Designing a minibinder against molybdopterin synthase

The target is the molybdopterin synthase catalytic subunit from Campylobacterales.

Target sequence: MLKIIQGALDTRELLKAYQEEACAKNFGAFCVFVGIVRKEDNIQGLSFDIYEALLKTWFEKWHHKAKDLGVVLKMAHSLGDVLIGQSSFLCVSMGKNRKNALELYENFIEDFKHNAPIWKYDLIHNKRIYAKERSHPLKGSGLLA

Starting binder: MNLKDYEINIRFSEKDGIKTGIIDLKDLKTGQSVRVTIKVNEKTGETTPKWEANEDVKFTEDRVLLLTKLTKAVMMLL

A model of the two together, with the target as the first chain:
């Protein structure tokens, strides 16, 4: 399941709900990735735009891949402003055992970073400036190399 | 992905200190279309995107990837 949340994530509350689901399914493994906004340069934080239809479609690809392997993927991402020290991204891969839960984990995170339809901005003096240096370039494009 | 199934137009302009990039993506099989308009204030760097569609668009995996790549490329060029 994908959640788009205005502002910073409450990662503790999200993880509690996801772990309860893992326990109810008798899953033995629970892998977590949390994105935290770091203090860098002169930023107040980051900001994000999401076109919901694009992100849902992108996530459904991964949801189906995971389901075929008996893995449950959960994702939450912030929309709008997220300040330094707050979290903007949370995903969970849960499955029967460690090997199962980890099978897609790295590839999912890499695809999220490079191909997810989420646009990231530096928040500077309450203005959103596209984060060219923090946004991963398109692989093999030639235009950005 | 088969690019001949799409009509793609990208335009750039600049007026009064604002850079504008416009992406028009039309799926020729369904008639569904999306326009992305990106404006950058040259003095501040402030960037404002806007997405518009001719209806509630349901995207395929290929269309999501294509629109995402095009939008990111335009954002990088402005």
């Amino acid at each position: 399941m994908l959640k788009i949340i205005q502002g910073a994530l409450d990662t503790r509350e999200l993880l509690k709900a996801y772990q309860e689901e893992a326990c109810a399914k008798n899953f033995g493994a629970f892998c977590v990735f949390v994105g935290i906004v770091r203090k860098e340069d002169n930023i107040q934080g980051l900001s994000f735009d999401i076109y919901e239809a694009l992100l849902k479609t992108w996530f459904e690809k991964w949801h189906h891949k995971a389901k075929d392997l008996g893995v449950v993927l959960k994702m939450a991402h912030s929309l709008g402003d997220v300040l330094i020290g707050q979290s903007s991204f949370l995903c969970v891969s849960m499955g029967k055992n460690r090997k199962n839960a980890l099978e897609l984990y790295e590839n999912f995170i890499e695809d999220f970073k490079h191909n997810a339809p989420i646009w990231k901005y530096d928040l500077i003096h309450n203005k959103r400036i596209y984060a060219k240096e923090r946004s991963h370039p398109l692989k093999g494009s030639g235009l950005l190399a | 992905m088969n690019l001949k199934d799409y009509e793609i137009n990208i335009r750039f302009s600049e007026k009064d200190g604002i850079k504008t990039g416009i992406i028009d993506l039309k799926d020729l099989k369904t008639g569904q279309s999306v326009r992305v308009t990106i404006k950058v204030n040259e003095k501040t760097g402030e960037t404002t995107p806007k997405w518009e569609a001719n209806e509630d668009v349901k995207f395929t995996e290929d269309r999501v990837l294509l629109l995402t790549k095009l939008t990111k490329a335009v954002m990088m060029l402005l």

All structures and outcomes here are computed predictions, with no experimental measurement behind them.

1. What do E61D and T71I, both in the binder's helix, do to the starting design? They are predicted to weaken binding. Originally Glu61 lies against target Lys61, and Thr71 against target Trp119. The mutant cannot be placed reliably, so neither the shorter acid nor the more hydrophobic isoleucine can be singled out.

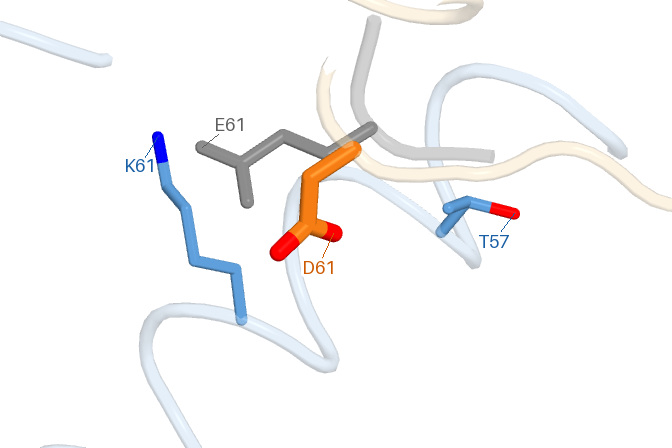
E61D near target Thr57 and Lys61, with the old side chain gray, the new one orange and target residues blue. Only one of the repeated predictions is pictured each time, with dashes for its possible hydrogen bonds; the description keeps to bonds found in a majority of the models.

2. How does the binder fare with E46A, F59M and A73K? It comes out behind in the prediction. Strand residue Glu46 had met target Lys127, loop residue Phe59 had covered target Tyr51, Ala53, Leu54 and Thr57, and Ala73 had grazed target Leu138. Losing the acid or the ring may matter, but the new contacts are uncertain.

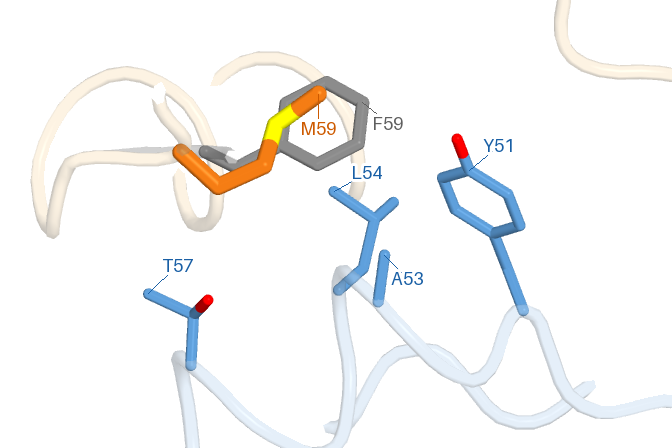
F59M beside target Tyr51, Ala53, Leu54 and Thr57.

3. What about F59I, E61Q and L78V? Predicted affinity is essentially unchanged, and the starting design stays. Ile59 loses target Tyr51 but keeps the rest of that patch, while Gln61 trades target Lys61 for a hydrogen bond to the target's Thr57 backbone. The binder's last residue remains peripheral. These changes may offset one another.

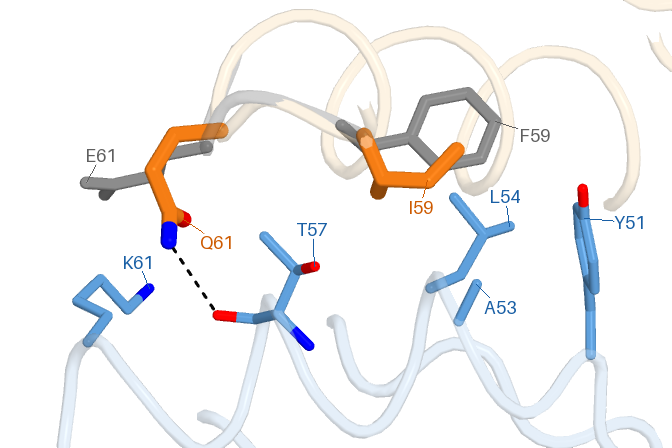
F59I and E61Q with target Tyr51, Ala53, Leu54, Thr57 and Lys61.

4. Where do T44D and T71Q take the design? This mutant is predicted to bind better and becomes the best design so far. In a binder loop, Thr44 merely touched target Lys127, whereas Asp44 adds a salt bridge. Gln71 stays against target Trp119. The charge pair is a plausible source of the gain, though neither substitution is tested alone.

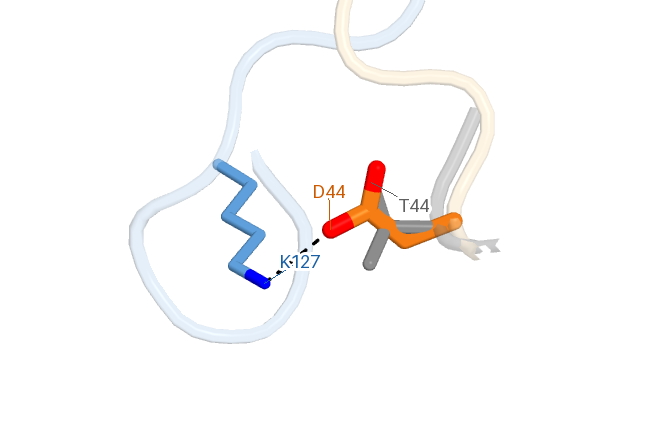
T44D next to target Lys127.

5. What happens on adding F59S and E61I? Predicted affinity falls sharply, and no dependable arrangement emerges. Serine is probably too small and polar to replace Phe59 over the patch around target Leu54, and isoleucine removes the negative charge beside target Lys61.

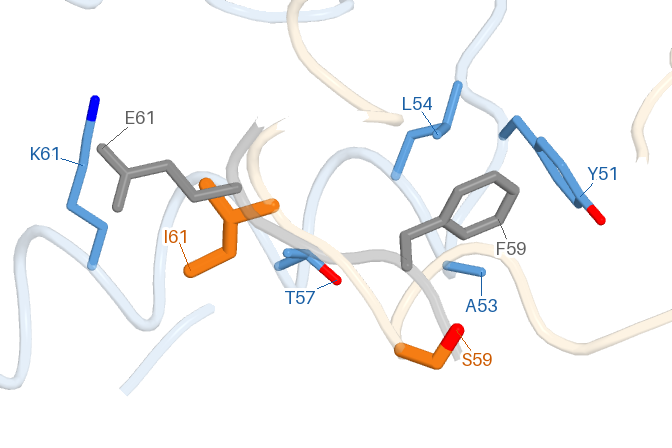
F59S and E61I overlaid on the earlier pose, with target Tyr51, Ala53, Leu54, Thr57 and Lys61.

6. How do the helix substitutions V64W and M75L compare with the best design so far? They come out far behind in the prediction. Val64 had rested on target Leu54 and Thr57, and Met75 on target Tyr121 and Tyr130. Tryptophan may overfill the space valine occupied, although the modelled complex is too uncertain to show this.

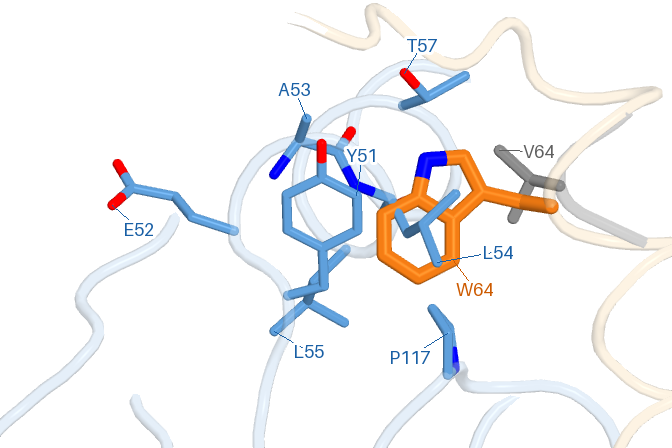
V64W overlaid on the earlier pose, with target residues including Tyr51, Leu54, Thr57 and Pro117.

7. What follows from G45Y and T60Q? The pair is predicted to diminish binding greatly. Strand residue Gly45 only brushed target Arg128, Ile129 and Tyr130, as loop residue Thr60 did target Thr57. These light contacts explain little, and the mutant has no clear placement. Perhaps the glycine site lacks room for a ring.

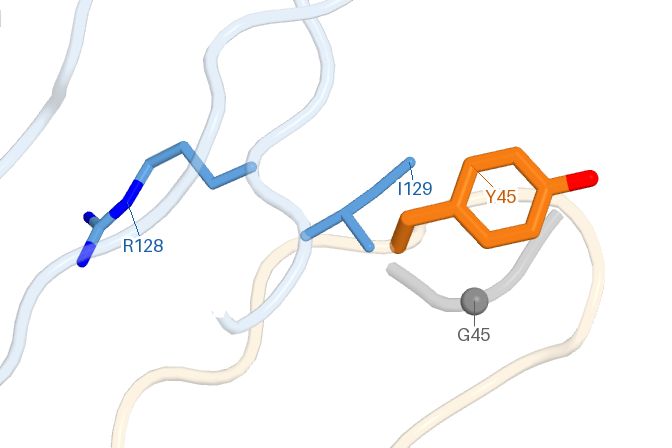
G45Y overlaid on the earlier pose, beside target Arg128 and Ile129.

8. Which way do P49R and K72Q move the prediction? Toward weaker binding. On the binder's strand, Arg49 forms a salt bridge with target Asp49 and exchanges proline's contact with target Tyr121 for Trp119. In the helix, Gln72 keeps the hydrogen bond to the target's His114 backbone but loses target Trp119 and Leu138. Binder Leu67 also leaves target Leu54, so lost packing may outweigh the new charge pair.

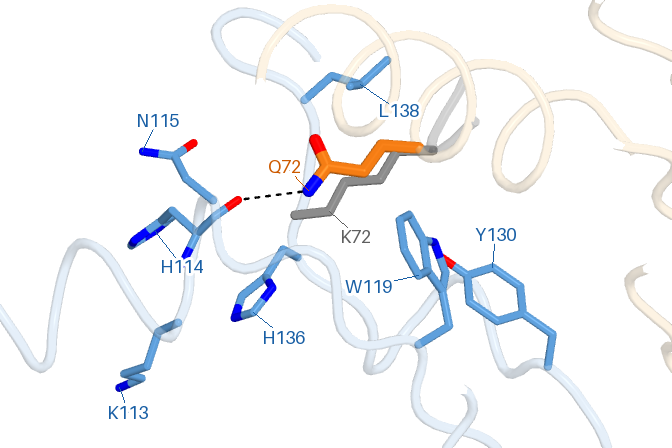
K72Q among target residues including His114, Trp119 and Leu138.

9. And if the substitutions are E46D and P49Q? Predicted affinity rises, and both are carried forward. Asp46 retains target Lys127 and adds a hydrogen bond to the target's Arg128 backbone. Where proline touched target Asp49 and Tyr121, Gln49 lies against target Trp119 and hydrogen-bonds to Tyr121. These bonds may more than repay the one binder Lys72 loses to target His114.

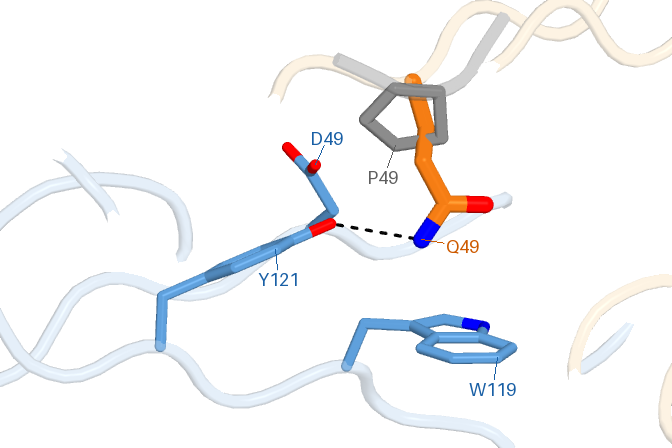
P49Q with target Asp49, Trp119 and Tyr121.

10. What is the effect of D46L with M76K? The mutant is predicted to bind far worse, and its position is unresolved. Leucine cannot make the side-chain hydrogen bond from Asp46 to target Arg128. Meanwhile, lysine brings a like charge to the helix site where Met76 met target Lys132. Either could be costly.

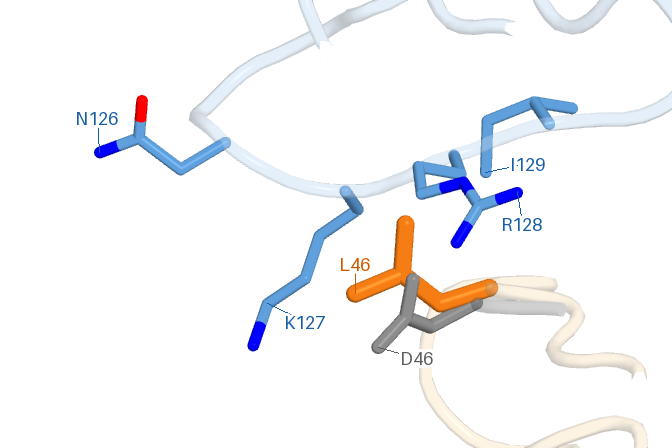
D46L overlaid on the earlier pose, with target Asn126, Lys127, Arg128 and Ile129.

11. How do A53P, R63F and M75L fare together? They come out ahead in the prediction, giving a new best design so far. On the strand, Pro53 settles against target Tyr51, which alanine only grazed. Position 63 makes no steady contact before or after. Leu75 keeps target Trp119 and Tyr130 but loses Tyr121, and binder Lys72 regains its bond to target His114. Proline's packing may contribute, and the tolerance of Leu75 here suggests that V64W was the trouble in mutant 6.

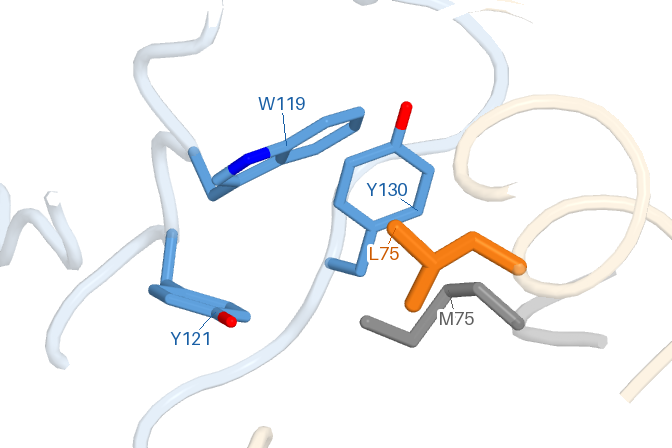
M75L beside target Trp119, Tyr121 and Tyr130.

12. What comes of D46Y, F59P and A73L? Predicted affinity drops steeply. Tyr46 touches target Arg128 without aspartate's hydrogen bond, Pro59 retains only target Leu54 from phenylalanine's patch, and Leu73 loses a faint contact with target Leu143. The binder shifts and its Asp44 salt bridge breaks, suggesting that both strand and loop have lost their anchoring.

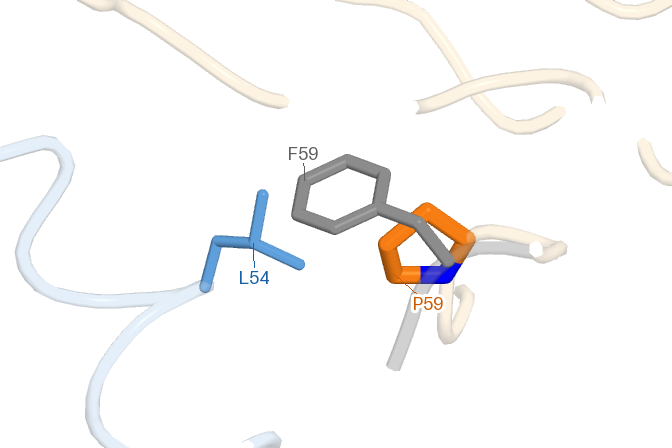
F59P near target Leu54, with the old binder overlaid on the new pose.

13. How does the design respond to T47D and M76Q? They are predicted to weaken binding severely, leaving no trustworthy placement. Thr47 had paired backbone to backbone with target Arg128 and touched target Tyr121, while Met76 lay against target Lys132. Aspartate favors strands less than threonine does and may disturb that pairing, though glutamine could share the blame.

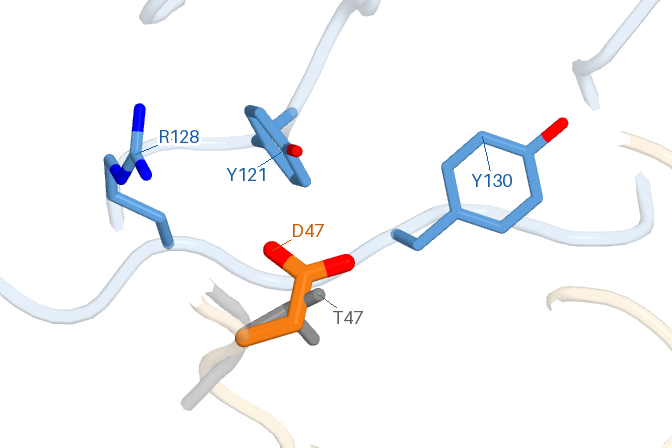
T47D overlaid on the earlier pose, with target Tyr121, Arg128 and Tyr130.

14. What of T47W, V57W and F59S? This mutant finishes far behind in the prediction, with its contacts undetermined. Loop residue Val57 had no stable target partner. Trp47 might crowd the pairing with target Arg128, while Ser59 again removes the ring covering target Leu54.

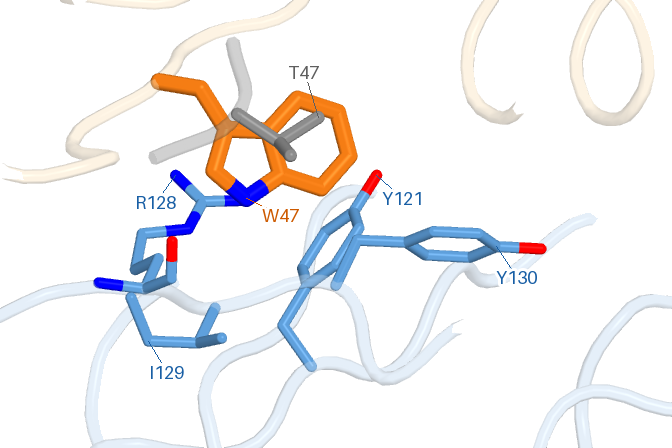
T47W among target Tyr121, Arg128, Ile129 and Tyr130.

15. Where do W51Y, E61D and Q71M leave the binder? It is predicted to bind worse. Its strand residue Trp51 spanned target Asp49, Tyr51 and Trp119, whereas tyrosine reaches target Tyr51 and Leu54. Binder Pro53 and Phe59 both lose target Tyr51. Since Asp61 and Met71 keep their partners, the smaller ring is a reasonable but unproven suspect.

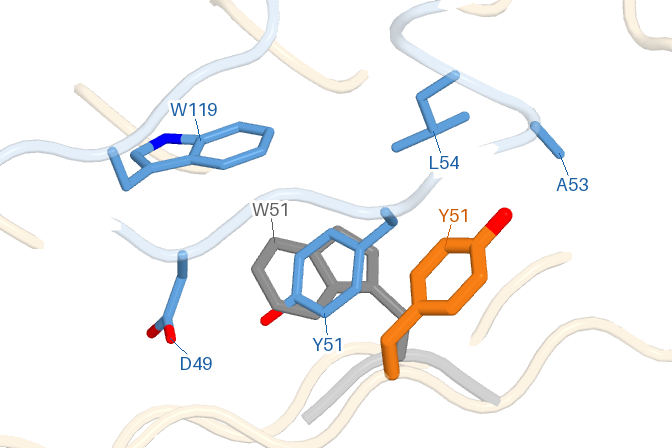
W51Y with target Asp49, Tyr51, Ala53, Leu54 and Trp119.

16. What do L65M, K69G and L75Y do in the helix? Predicted affinity holds about level, and they are not kept. Met65 and Gly69 give up a glancing contact with target Asn115 and packing against target Leu138, respectively. Tyr75 keeps leucine's partners and adds a hydrogen bond to target Tyr121, which may compensate.

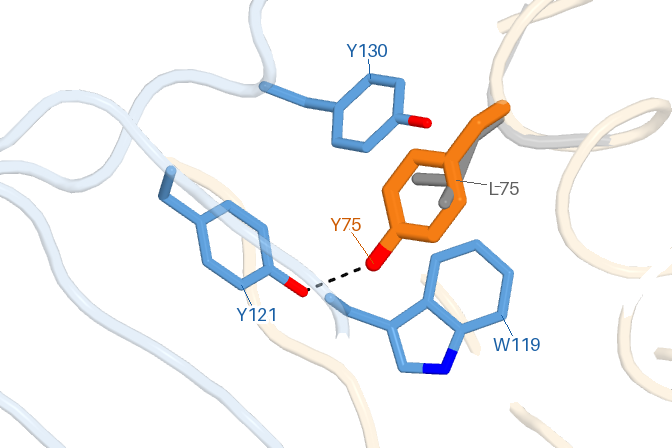
L75Y beside target Trp119, Tyr121 and Tyr130.

The best design overall is mutant 11, which carries T44D, E46D, P49Q, A53P, R63F, T71Q and M75L. It has a confidently modelled interface and is predicted to bind far better than the start.

Final binder: MNLKDYEINIRFSEKDGIKTGIIDLKDLKTGQSVRVTIKVNEKDGDTTQKWEPNEDVKFTEDFVLLLTKLQKAVLMLL

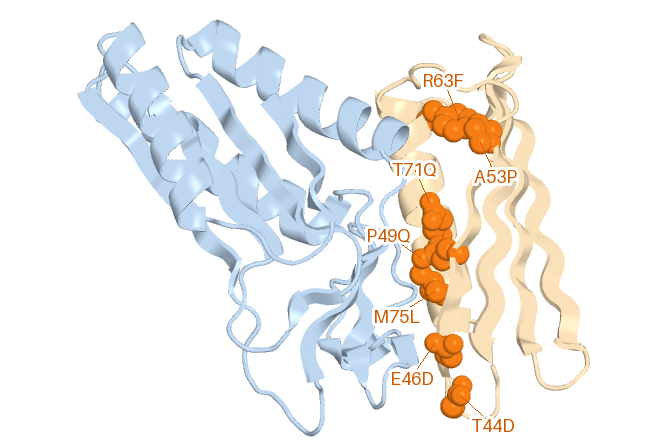
The final complex, with the target pale blue, the binder pale orange and side chains that differ from the start as orange spheres.

What, then, does this target want from a binder? Along the binder's strand and the loop before it, the predictions favor short acids at 44 and 46 beside target Lys127, threonine at 47 pairing with target Arg128, and glutamine at 49 bonding to target Tyr121. They favor hydrophobic cover for the patch around target Tyr51 and Leu54, supplied by Trp51, Pro53, Phe59, a compact Val64 and Leu67, with isoleucine apparently tolerated at 59. From the helix, Thr68, Gln71, Lys72 and Leu75 surround target Trp119, and Met76 meets target Lys132. Position 75 also accommodates methionine or tyrosine.

The predictions disfavor mutants with bulky rings at 45, 47 or 64, aspartate at 47, no acid at 46, arginine at 49, a smaller ring at 51, serine or proline at 59, or a polar residue at 76. Because every mutant combines substitutions, each of these single-position preferences remains an inference.